# Designing a minibinder against Edwardsiella MsrB

The target is peptide methionine sulfoxide reductase MsrB from Edwardsiella.

Target sequence: MAKENHSLSPPQLTEMQRYVTHERGTEPPFSGKLLYNQQEGIYHCLCCNSPLFYSDSKYESGCGWPSFFRPYQPDAIRYLDDHSHHMRRTEIRCAHCDAHLGHLFADGPAPTGERYCVNSAALHFHAAADDSWTAG

Starting binder: EIDYLYIYENMDFEEAEDFIKENFPKYKLSKEQKEFLKSILGSKKINESYYFFFVDLLEFLKKQ

All structures and binding effects described here are computed, and none has been measured.

## 1. N47T and F60V

Binder N47 sits in a loop with no lasting target contact, while F60, in helix 4, rests against target M16 and P28. Does the N47T/F60V variant gain or lose affinity compared with the starting design?

Prediction: It loses affinity, so the starting design remains the incumbent, the best design so far.

T47 finds no steady partner either. V60 keeps target P28 but loses M16, which suggests that valine is too short to span this nonpolar patch.

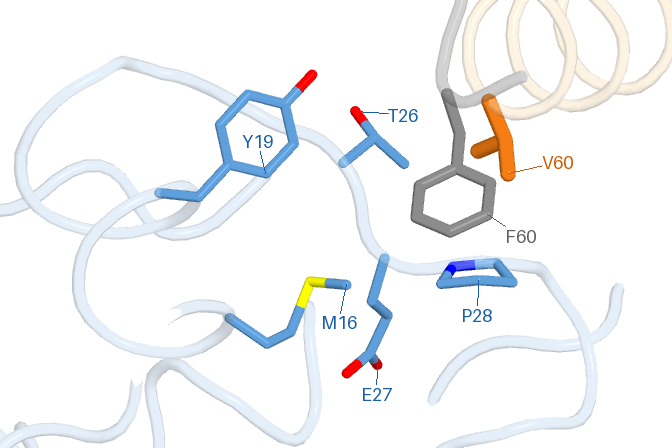
F60V, with the old side chain in gray, the new one in orange, and target residues including M16 and P28 in blue. Each close-up shows one of several predicted models, with close polar atoms joined by dashes; only those that persist from model to model count as bonds in the text.

## 2. F53W and D56L

In binder helix 4, F53 contacts target P29, F30, C63 and W65. Binder D56 meets target T26 and W65 and forms a salt bridge with R89. Do F53W and D56L render the binder less effective?

Prediction: Yes, far less effective.

W53 gains a hydrogen bond to the target's C63 backbone but loses F30. L56 retains target T26 and W65 but cannot pair with R89. Leaving that charge without its partner is a plausible cost, though the bulkier tryptophan may contribute.

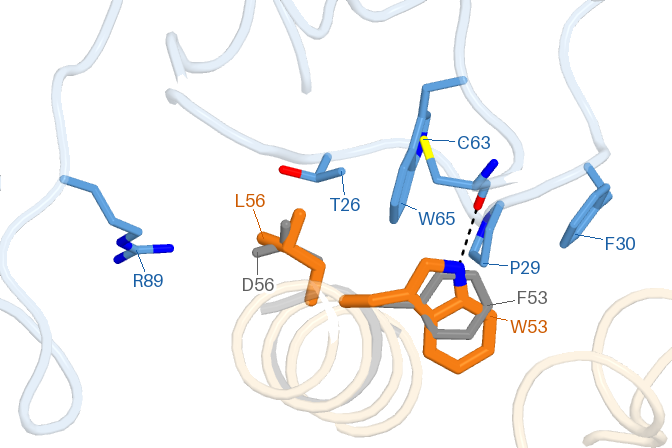
F53W and D56L with target F30, C63, W65 and R89.

## 3. E32K

Binder E32, in helix 3, lies against target F30. How is binding affected by E32K?

Prediction: Hardly at all, and the incumbent stays.

K32 keeps target F30 and hydrogen-bonds to Y36, while binder E48 picks up target F105. Glutamate and lysine both have methylene groups that can rest on a ring, which may explain why either charge is tolerated.

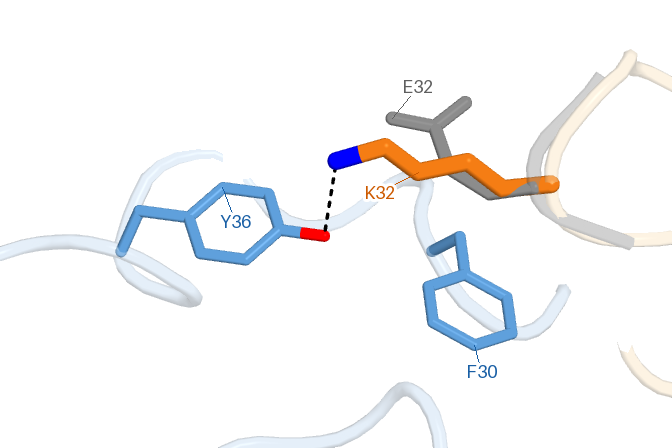
E32K with target F30 and Y36.

## 4. E48K and F53H

In binder helix 4, E48 only grazes target M87 and R88, while F53 contacts target P29, F30, C63 and W65. Does the E48K/F53H variant gain or lose affinity?

Prediction: It gains affinity and becomes the incumbent.

K48 lies along target R88 and R89 and hydrogen-bonds to the R88 backbone. H53 contacts target W65 and F105 and hydrogen-bonds to R115, which binder S49 releases. Among other shifts, binder F36 trades target C63 for P29 and W65. Histidine may suit this site by combining a compact ring with polar atoms, and lysine by reaching a backbone carbonyl, but their contributions cannot be separated.

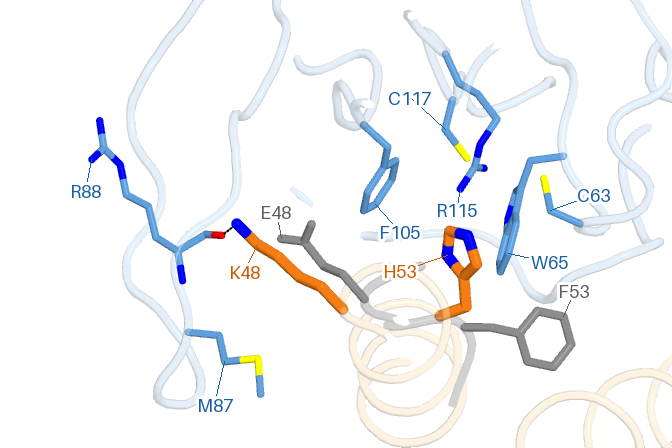
F53H and E48K with target W65, R88, F105 and R115.

## 5. L5E and E32K

Binder L5, in helix 1, brushes target M87. Binder E32 contacts target F30 and now hydrogen-bonds to Y36. Do L5E and E32K make the binder less effective?

Prediction: No, about equally effective. Neither is carried forward.

E5 has no steady partner, and K32 keeps only target F30. Binder K48 loses its backbone hydrogen bond, but E59 gains a bond to target H85, and binder V55 takes over from I46 at target M87. These exchanges may cancel out.

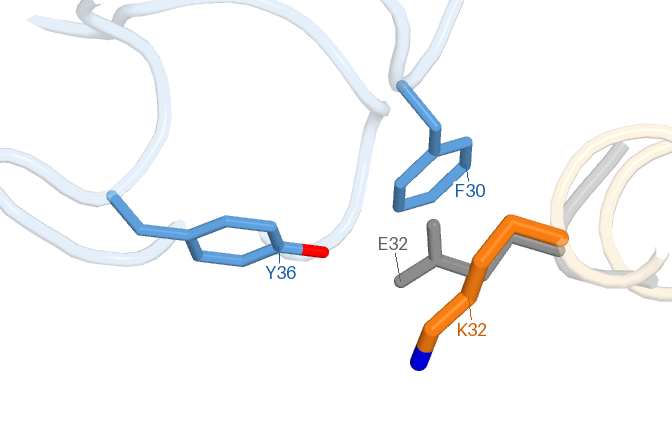
E32K beside target F30 and Y36.

## 6. Q33E and I46M

Binder Q33, in helix 3, rests on target P29 and hydrogen-bonds to its backbone. Binder I46, in a loop, touches target M87. How is binding affected by Q33E and I46M?

Prediction: Very negatively.

E33 merely skims target P28, and M46 makes no lasting contact. Binder K48 and L57 also lose contacts, although N47 and S49 gain hydrogen bonds. Charged glutamate cannot donate a hydrogen bond to a backbone carbonyl as glutamine can, which may explain part of the decline.

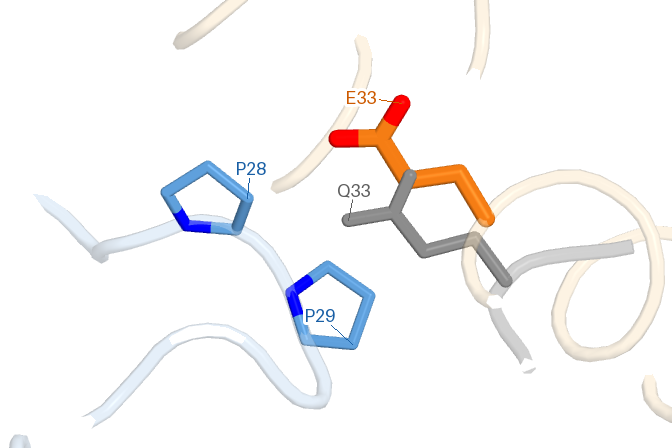
Q33E with target P28 and P29.

## 7. L57V and F60V

In binder helix 4, L57 touches target P29, and F60 covers target M16 and P28. Does the L57V/F60V variant gain or lose affinity?

Prediction: It loses a great deal of affinity.

The variant cannot be placed reliably on the target, so its contacts are unknown. Two shorter side chains may leave the prolines poorly covered, and valine is also a relatively poor helix former.

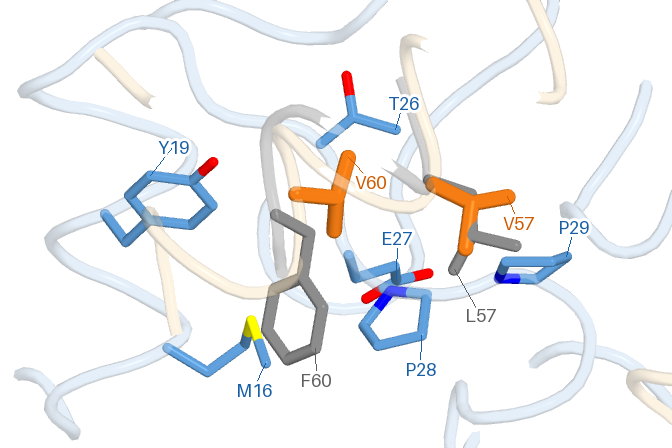
F60V and L57V, laid onto the earlier design's pose, with target M16, P28 and P29.

## 8. Y27I and F60L

Binder Y27, in a loop, makes glancing contact with target P28, while binder F60 meets both M16 and P28. Do Y27I and F60L render the binder less effective?

Prediction: Yes, much less effective.

No dependable binding arrangement emerges, so contacts cannot explain the result. Leucine may be a poor substitute for the broad ring at position 60, though losing the tyrosine could also matter.

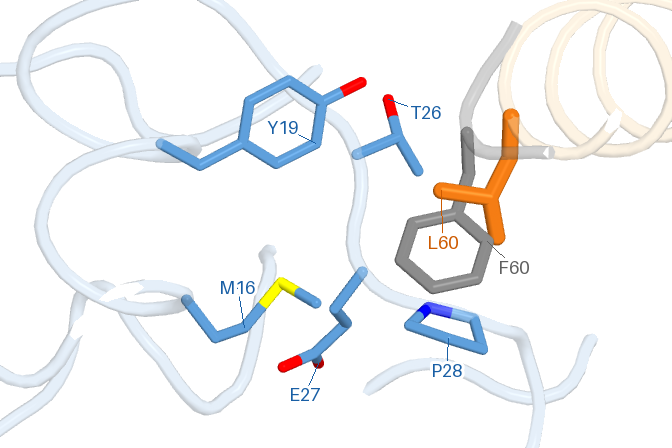
F60L with target M16, Y19 and P28.

## 9. L57F

Binder L57 reaches from helix 4 to target P29. How is binding affected by L57F?

Prediction: Positively. L57F joins E48K and F53H in the incumbent.

F57 contacts both P28 and P29 of the target, while binder K48 slips off target R89. Aromatic faces stack well against proline rings, so broader coverage of the pair probably explains the benefit of this single replacement.

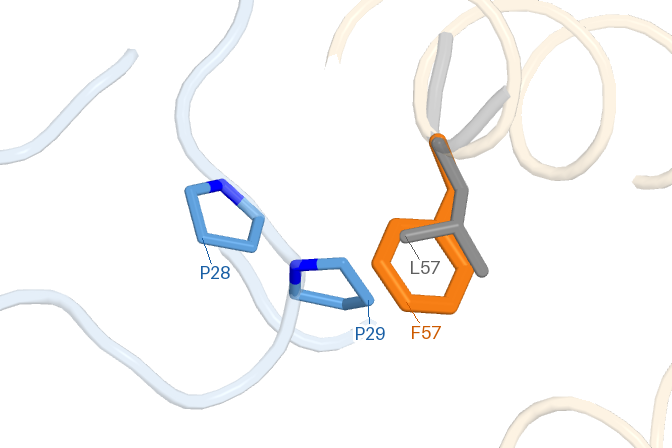
L57F with target P28 and P29.

## 10. K48D and F52V

In binder helix 4, K48 hydrogen-bonds to the target's R88 backbone, and F52 nestles among target M87, R88, R89 and F105. Does the K48D/F52V variant gain or lose affinity?

Prediction: It loses affinity sharply.

D48 has no steady contact, and V52 loses target R88 while keeping the others. New contacts from binder S49 and V55 apparently do not compensate. The missing hydrogen bond and the smaller nonpolar surface may both contribute.

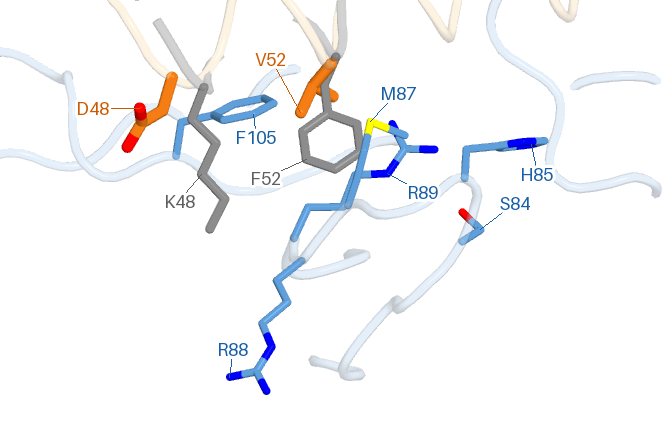
F52V and K48D with target M87, R88, R89 and F105.

## 11. F57A and F60L

Binder F57 and F60 together cover target M16, P28 and P29. Do F57A and F60L make the binder less effective?

Prediction: Yes, far less effective.

The modelled complex is too uncertain to assign contacts. Removing both rings probably strips away much of the nonpolar surface facing the prolines, in keeping with the other variants that shrink these positions.

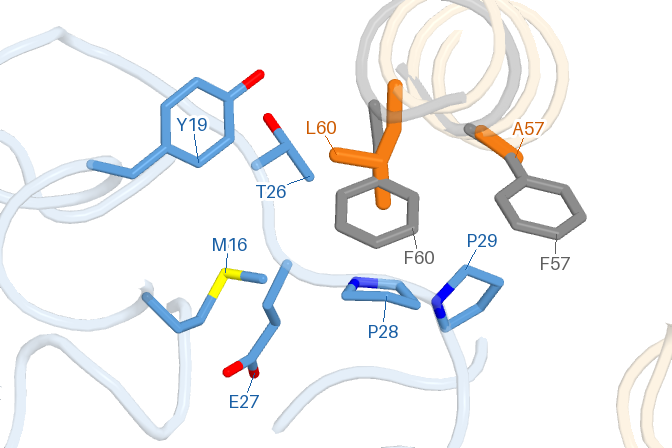
F60L and F57A with target M16, P28 and P29.

## 12. E32K

In the incumbent carrying F57, binder E32 still contacts target F30 and hydrogen-bonds to Y36. How is binding affected by E32K in this setting?

Prediction: It isn't, really, and E32 stays.

K32 retains target F30 but loses the bond to Y36, suggesting that this bond contributes little.

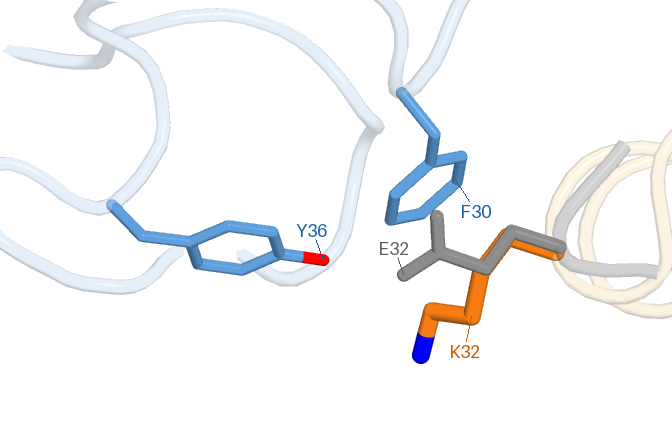
E32K alongside target F30 and Y36.

## 13. E32K, F36W and K63N

In binder helix 3, E32 meets target F30 and Y36, and F36 lies against target P29, F30 and W65. Binder K63, in helix 4, touches target Y19. Does the E32K/F36W/K63N variant gain or lose affinity?

Prediction: Neither; affinity is roughly conserved, and the incumbent stands.

K32 again loses the bond to target Y36, and N63 keeps target Y19. W36 preserves the old ring's contacts and adds a hydrogen bond to the target's C63 backbone. These positions appear tolerant, although opposing effects could be hidden.

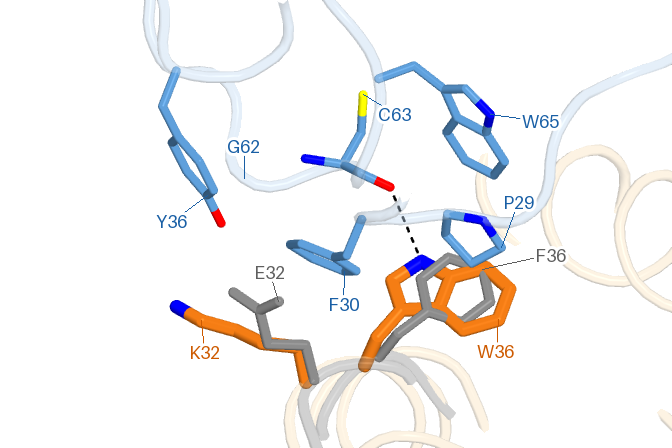
F36W and E32K with target P29, F30, Y36, C63 and W65.

## 14. Q33W and K48E

Binder Q33 and K48 hydrogen-bond to the target backbone at P29 and R88, respectively. Do Q33W and K48E render the binder less effective?

Prediction: Yes, much less effective.

Both bonds disappear, and E48 only brushes target M87. W33 settles against target P29, F30 and W65, while binder F36 loses the first two of these. The tryptophan may be displacing its neighbor, adding to the cost of the lost bonds.

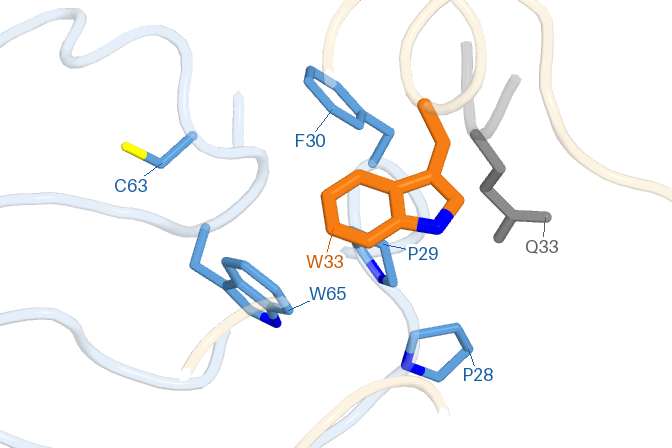
Q33W with target P29, F30 and W65.

## 15. L5E, I7L and I46F

In binder helix 1, L5 grazes target M87 and I7 has no regular target partner. Binder I46 contacts M87 from its loop. How is binding affected by L5E, I7L and I46F?

Prediction: Positively. All three enter the incumbent.

Each new residue has the same contacts as its predecessor, so contacts alone do not explain the gain. F46 may fit target M87 better, since aromatic rings pair well with methionine, but no variant isolates that replacement.

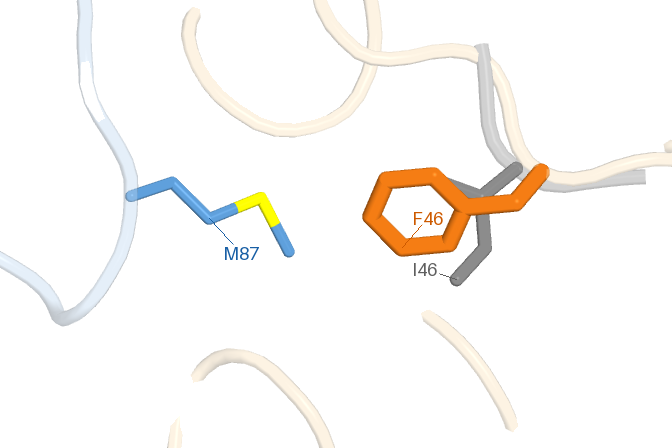
I46F with target M87.

## 16. F52Q

Binder F52 sits among target M87, R88, R89 and F105. Does the F52Q variant gain or lose affinity?

Prediction: It loses affinity, so F52 stays.

Q52 keeps target M87 and R89 but loses R88 and F105. Binder V55 replaces F46 against target M87, and binder Y51 loses its hydrogen bond to the target's H85 backbone. The phenyl ring likely fills this site and steadies its neighbors better than a flexible, polar side chain.

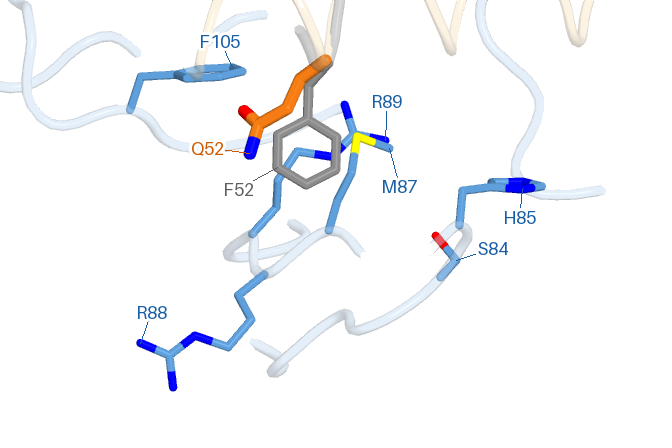
F52Q with target H85, M87, R88, R89 and F105.

## The resulting design

The best design is variant 15, which carries L5E, I7L, I46F, E48K, F53H and L57F. It is predicted to bind far better than the starting design, with a confidently modelled interface.

Final binder: EIDYEYLYENMDFEEAEDFIKENFPKYKLSKEQKEFLKSILGSKKFNKSYYFHFVDFLEFLKKQ

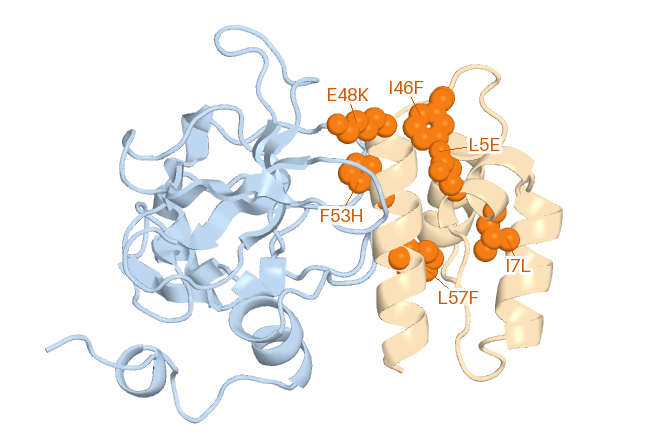
The final complex, with the target in pale blue, the binder in pale orange, and side chains that differ from the start as orange spheres.

## What this target wants

The predictions favor an interface carried by binder helices 3 and 4, with aromatic rings on the target's nonpolar surfaces. Single replacements support binder F57 over target P28 and P29, and binder F52 among target M87, R88, R89 and F105. Combined replacements suggest keeping binder F60 against target M16 and P28, an aromatic residue at binder position 36, and perhaps F46 beside target M87.

Around these rings, the favored design directs binder Q33, K48 and Y51 to the target backbone, H53 to target R115, and D56 to target R89. Binder position 32 accepts either glutamate or lysine.

The predictions disfavor smaller side chains at binder positions 52, 57 and 60. On evidence from paired replacements only, they also argue against an acidic residue at 48, glutamate or tryptophan at 33, and tryptophan at 53 combined with loss of the D56 salt bridge.